# An antibody Fv against a phage tail assembly chaperone

The target is a phage tail assembly chaperone from Burkholderiaceae, or possibly one domain of it.

Target sequence: MLITIIREKYPVLEHGRDFFVGHPIDERSGKQCGEPFIAVWRSTEIAQPDADLLRQEFSANEGTYRTLLARTYRDRLLRASDARVNVPPDAPESFRANAAAWEQYRQALRELTGQPGFPFDIQWPVAPV

Starting Fv, with its heavy (HC) and light (LC) chains each numbered sequentially: VH: EVQLVESGGGLVQPGKSLKLSCEASGFFFYFNDDHWVRQAPGRGLESVAYINDVGSEIKYADAVKGRFTVSRDNAKNLLFLQMNILKSEDTAMYYCARDYEDRLYWGQGTMVTVSS VL: DIQMTQSPSSLPASLGDRVTINCQASQDIRNNLNWYQQKPGKAPKLLIYYAKQLLDGVPSRFSGSGSGRDSSFTISSLESEDIGSYYCQQGYSPPLTFGPGTKLEIK

All structures and binding effects here are computed predictions, not experimental measurements.

## CDR-H2 and CDR-L1

Here HC Asp53Thr sharply lowers predicted binding relative to the starting design, which remains the reference, the best design so far. In CDR-H2, the aspartate forms a salt bridge with target Arg76 and meets target Tyr73 through packing and a backbone hydrogen bond. The variant cannot be placed reliably on the target. Threonine is uncharged, so the missing salt bridge is a likely cause.

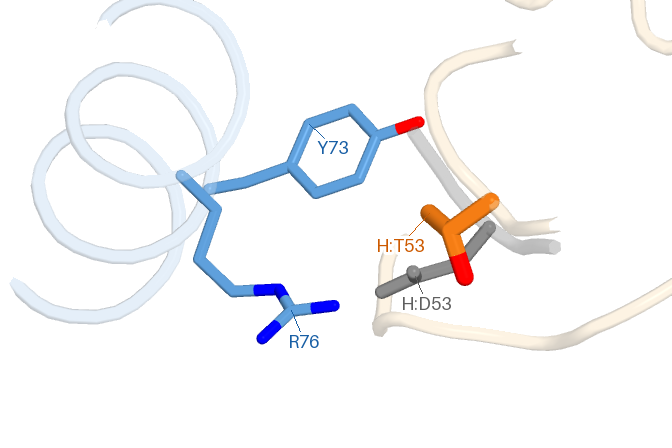
HC Asp53Thr, laid onto the earlier design's pose, beside target Tyr73 and Arg76, with the old side chain gray, the new one orange and the target's residues blue. These views use one predicted model apiece and draw its polar contacts as dashes; only those that persist from model to model count as bonds in the text.

The LC Asn31Val variant is predicted to bind more tightly than the reference, and takes its place. This CDR-L1 position only grazes target Gly16, whether it holds asparagine or valine, so the contacts do not explain the gain.

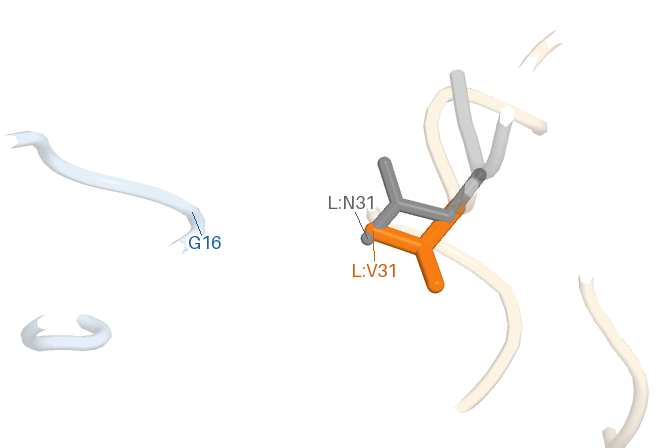
LC Asn31Val beside target Gly16.

## CDR-H1 and the target's helical face

Between the reference and HC Phe29Tyr + HC Phe31Glu + LC Tyr49Gly, the better predicted binder is the reference. In CDR-H1, Tyr29 keeps the old ring's contacts with target Tyr73 and Trp124, while Glu31 trades packing against target Leu69, Thr72, Tyr73 and Arg76 for a salt bridge to target Arg7. Glycine at LC framework position 49 gives up the tyrosine's hydrogen bond to the target Val21 backbone, and LC Asp56 loses a backbone bond to target His23. The new charge pair may not repay these losses, though the swaps cannot be judged separately.

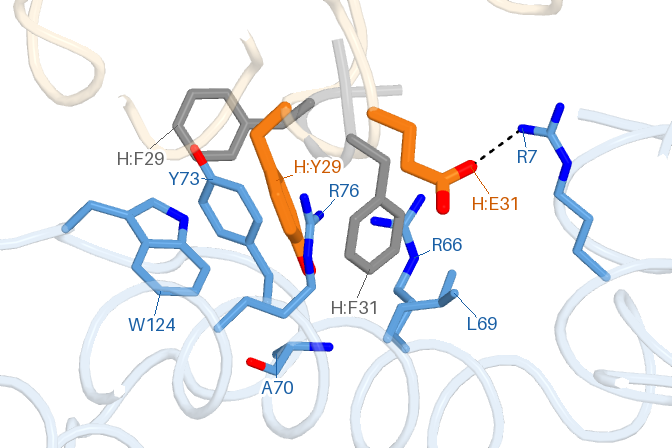
HC Phe29Tyr and HC Phe31Glu among target Arg7, Leu69, Tyr73, Arg76 and Trp124.

The predicted effect of HC Phe31Met + HC Arg103Ile + LC Val31Ser is detrimental. Methionine still reaches target Tyr73 and Arg76, but no longer Leu69 or Thr72. Isoleucine in CDR-H3 loses the arginine's contact with target His23, and the serine finds no lasting partner. HC Phe28 also leaves target Leu69. The interface thins in several places, so no single swap can be blamed, and the reference stays.

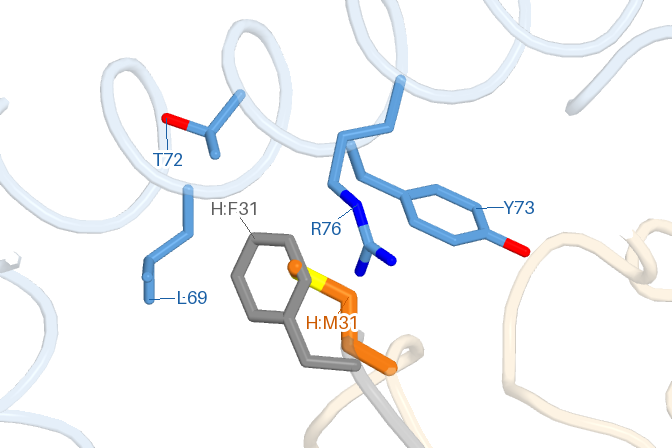
HC Phe31Met with target Leu69, Thr72, Tyr73 and Arg76.

For HC Phe28Leu, the modelled outcome against the reference is a loss. This CDR-H1 phenylalanine lies against target Met1, Arg66 and Leu69. Leucine keeps Met1 and picks up target Phe58, but lets go of the other two. Both side chains are hydrophobic, which suggests that the ring's reach and flat shape matter here.

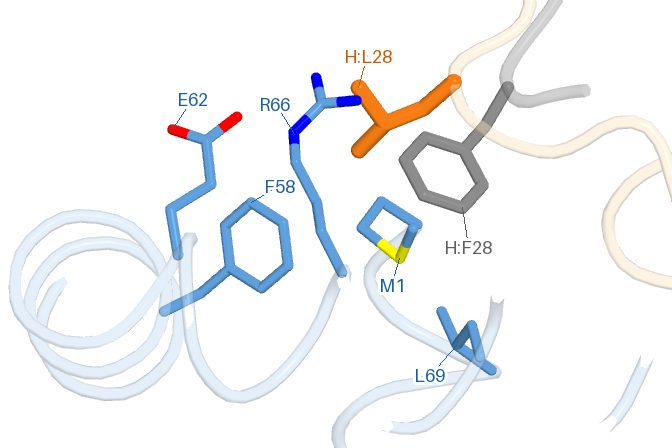
HC Phe28Leu with target Met1, Phe58, Arg66 and Leu69.

## CDR-H3, CDR-L2 and CDR-H2

Here HC Glu101Trp cuts predicted binding steeply. From CDR-H3, the glutamate hydrogen-bonds to the backbone of target Met1, Leu2, Ile3 and Thr4, and to the Thr4 side chain. This looks like a helix cap, in which a carboxylate accepts bonds from the free amides at the start of a helix. Tryptophan is bulky and cannot accept those bonds, which probably explains why the variant has no dependable binding pose.

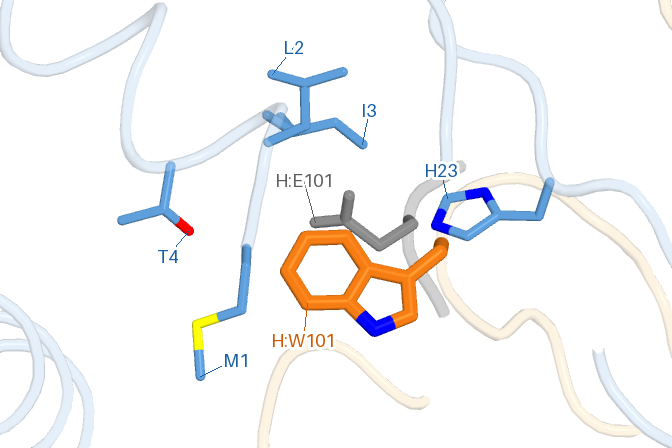
HC Glu101Trp with target Met1, Leu2, Ile3, Thr4 and His23.

The LC Tyr50Asp variant is expected to bind far less tightly than the reference. The CDR-L2 tyrosine rests against target His15, Gly16 and Phe20, and with aspartate the modelled complex becomes uncertain. A short, charged side chain is presumably a poor substitute for a ring on this partly aromatic surface.

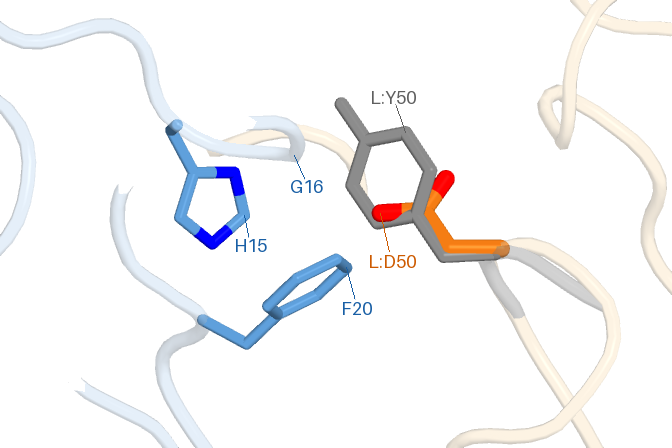
LC Tyr50Asp, laid onto the earlier design's pose, with target His15, Gly16 and Phe20.

Between the reference and HC Val54Ile + HC Arg103Phe + LC Gln53Phe, the better predicted binder is the variant, and all three swaps are carried forward. In CDR-H2, Ile54 meets the same target residues as valine: Tyr73, Arg76 and Leu77. HC Phe103 keeps target His23 and adds Ile25, while LC Phe53, in CDR-L2, keeps target Phe20 and adds Ala39.

The surroundings adjust too. HC Tyr105 reaches target Ile25, HC Glu101 gains a backbone hydrogen bond to target His23, and LC Arg30 pairs with target Glu14, although some CDR-H1 packing and the LC Tyr49 bond to target Val21 go. Broader nonpolar contact plausibly helps, but the credit belongs to the set.

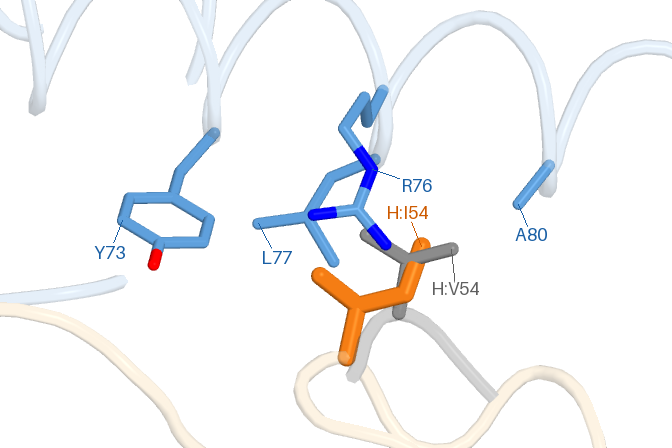
HC Val54Ile with target Tyr73, Arg76, Leu77 and Ala80.

The predicted effect of HC Ile54Lys + LC Phe53Tyr + LC Leu55Phe is strongly detrimental. In the reference, HC Ile54 sits against target Tyr73, Arg76 and Leu77, LC Phe53 against target Phe20 and Ala39, and LC Leu55 against target Ile25. The variant yields no trustworthy pose to compare. Lysine would bring positive charge to a largely nonpolar patch beside Arg76, but the added bulk in CDR-L2 could also be responsible.

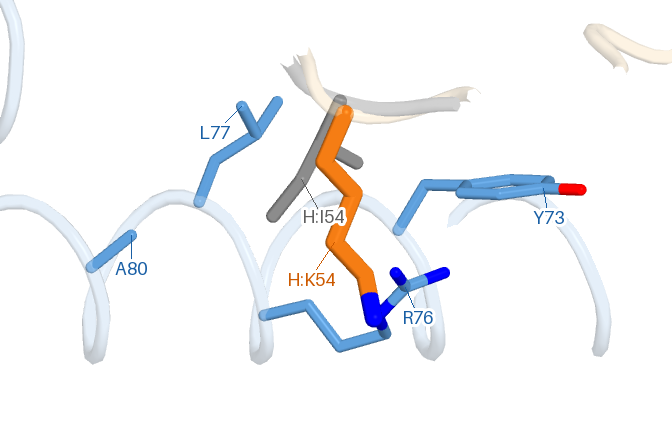
HC Ile54Lys, laid onto the earlier design's pose, with target Tyr73, Arg76, Leu77 and Ala80.

For HC Asp53Leu, the modelled outcome against the reference is a large loss. Leucine leans on target Tyr73, but the salt bridge to target Arg76 is gone, and neighboring HC Ile54 loses Arg76 as well. Threonine and leucine differ in size and polarity yet both fare badly, which points to the negative charge as what this position needs.

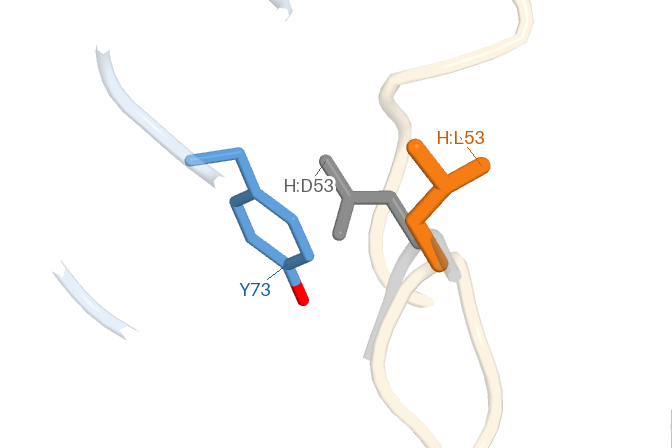
HC Asp53Leu beside target Tyr73, with the old binder laid onto the new pose.

## Around the target's His23 loop

Here LC Asp56Tyr raises predicted binding, and the variant becomes the reference. In CDR-L2, the aspartate touches only target Pro24. Tyrosine keeps that contact, extends to target Cys33, and forms backbone-to-backbone hydrogen bonds with target Ile25 and Glu27. Since these bonds involve the main chain, the ring probably helps indirectly, by seating the two loops together. CDR-H1 contacts also shift in both directions.

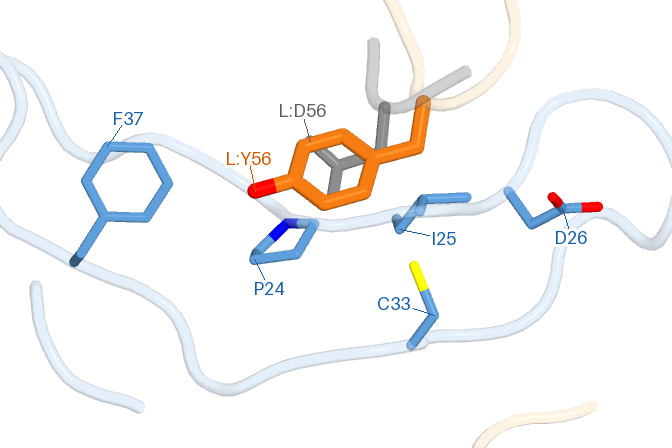
LC Asp56Tyr with target Pro24, Ile25, Asp26, Cys33 and Phe37.

The HC Phe103Ile variant is predicted to bind much less tightly than the reference. Phenylalanine spans target His23 and Ile25, whereas isoleucine only brushes His23. CDR-H1 shifts as well, with Phe31 gaining contacts while Tyr30 loses target Leu69 and Ala70. Isoleucine also lacked steady contact here in the earlier combined variant, so hydrophobicity alone seems insufficient without the length to reach the loop.

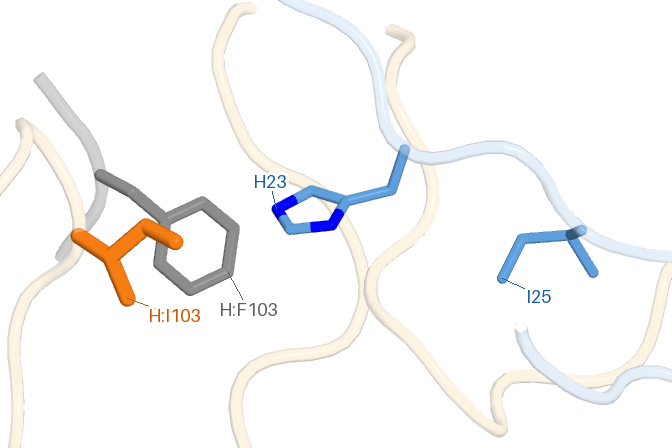
HC Phe103Ile with target His23 and Ile25.

Between the reference and HC Tyr105Arg, the better predicted binder is the reference. This CDR-H3 tyrosine lies against target Ile25, while arginine leaves it and makes only glancing contact with target His23. Elsewhere, HC Glu1 loses its salt bridge to target Lys31 and CDR-H1 rearranges. A flexible, charged side chain probably covers the nonpolar Ile25 less well than a ring does.

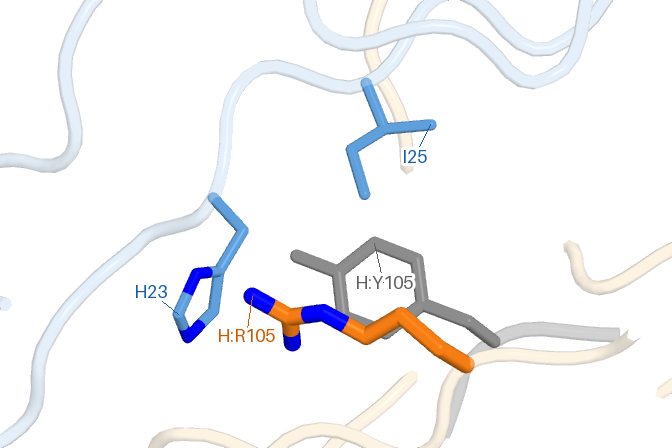
HC Tyr105Arg with target His23 and Ile25.

## Position 31 in CDR-L1 and CDR-H1

The predicted effect of LC Val31Ser is neutral, and valine stays. In the current reference it rests against target Phe20. Serine makes only faint contact there, and LC Phe53 loses target Gly22, at no evident cost. The earlier gain from replacing asparagine therefore seems unlikely to reflect a specific need for valine.

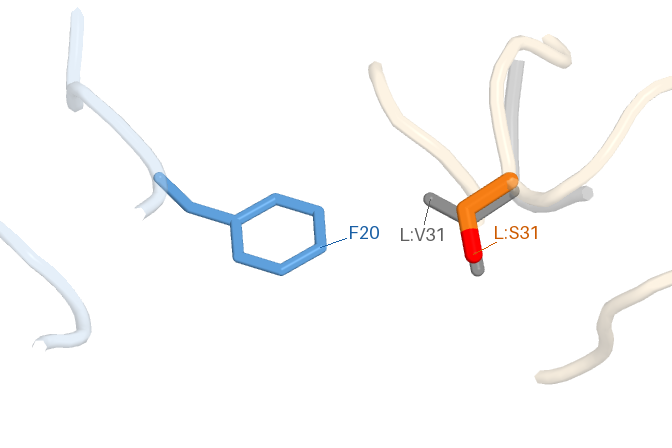
LC Val31Ser beside target Phe20.

For HC Phe31Tyr, the modelled outcome against the reference is a wash, so phenylalanine stays. By now this side chain contacts target Thr4 and Leu69, and tyrosine does the same. The added hydroxyl appears to be tolerated without contributing anything.

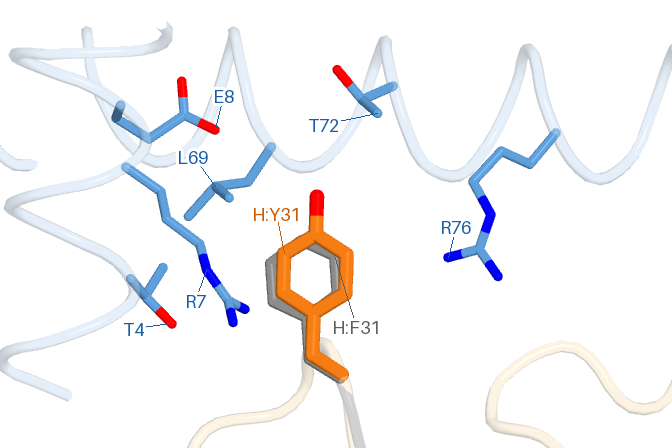
HC Phe31Tyr with target Thr4, Arg7, Leu69, Thr72 and Arg76.

## The light chain from target His15 to His23

Here LC Tyr50Arg lowers predicted binding by a wide margin. The tyrosine hydrogen-bonds to target His15 and lies against both His15 and Phe20. Arginine keeps only the packing with His15, and across the interface HC Tyr30 loses target Leu69, Ala70 and Tyr73. With either charge faring badly at this position, the neutral aromatic side chain is probably what suits it.

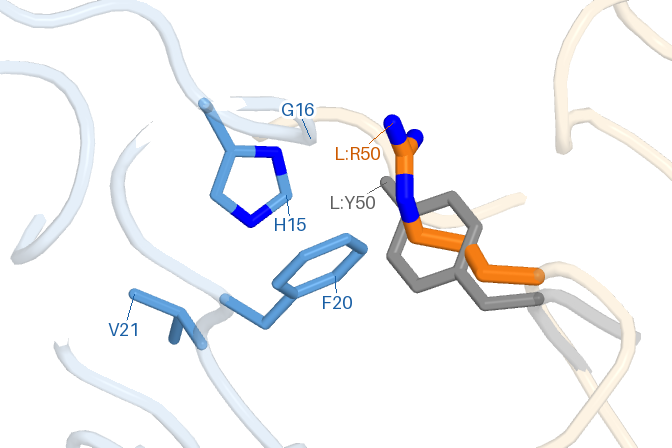
LC Tyr50Arg with target His15, Gly16, Phe20 and Val21.

The LC Tyr49Phe variant is expected to bind far less tightly than the reference. This framework tyrosine now lies against target His23 and hydrogen-bonds to its backbone. Phenylalanine, lacking the hydroxyl, only skims target Val21, Gly22 and His23. HC Glu101 loses its own bond to His23, and LC Lys52 comes close to the like charge of target Arg42. The hydroxyl seems to hold this region in register, consistent with the loss in the earlier variant that included glycine here.

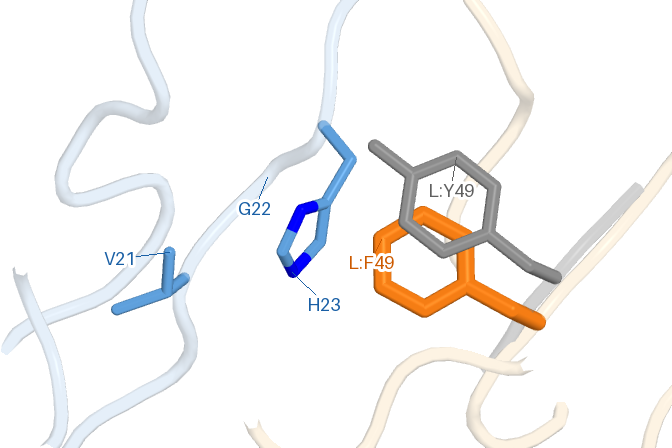
LC Tyr49Phe with target Val21, Gly22 and His23.

## The resulting Fv

The best design overall carries HC Val54Ile + HC Arg103Phe + LC Asn31Val + LC Gln53Phe + LC Asp56Tyr. It is predicted to bind far better than the starting design, and its interface is modelled with confidence.

Final sequence: VH: EVQLVESGGGLVQPGKSLKLSCEASGFFFYFNDDHWVRQAPGRGLESVAYINDIGSEIKYADAVKGRFTVSRDNAKNLLFLQMNILKSEDTAMYYCARDYEDFLYWGQGTMVTVSS VL: DIQMTQSPSSLPASLGDRVTINCQASQDIRVNLNWYQQKPGKAPKLLIYYAKFLLYGVPSRFSGSGSGRDSSFTISSLESEDIGSYYCQQGYSPPLTFGPGTKLEIK

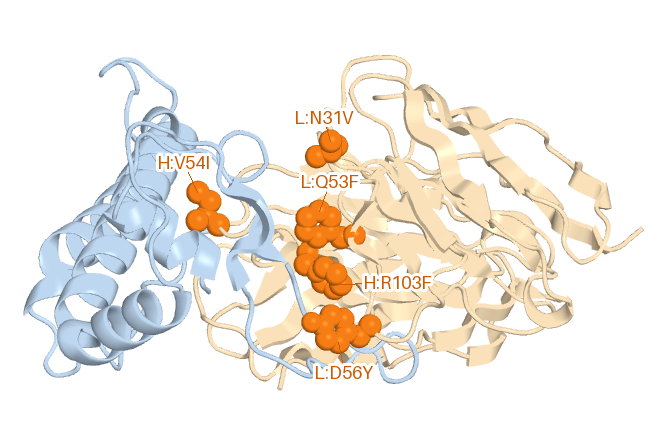
The whole final complex, with the target pale blue, the binder pale orange and the side chains that differ from the start as orange spheres.

## What the target asks of a binder

The predictions favor well-placed polar anchors surrounded by rings. The anchors are a carboxylate at HC 101 for the target's N-terminal backbone, an aspartate at HC 53 for target Arg76, and a tyrosine at LC 49 whose hydroxyl reaches the target backbone at His23.

Along the target's strand and loops, they favor tyrosine at LC 50 for His15 and Phe20, aromatic side chains at HC 103 and HC 105 around His23 and Ile25, and tyrosine at LC 56 for Pro24 and Cys33. On the helical face, phenylalanine at HC 28 does better than leucine, and HC 31 accepts phenylalanine or tyrosine. Isoleucine at HC 54 and phenylalanine at LC 53 fit their nonpolar surroundings, though their support comes only from combined swaps. LC 31 takes valine or serine about equally well.

The changes to avoid, on these predictions, are removing either carboxylate or the LC Tyr49 hydroxyl, putting a charge at LC 50 or HC 105, and replacing the rings at HC 28 or HC 103 with smaller branched side chains.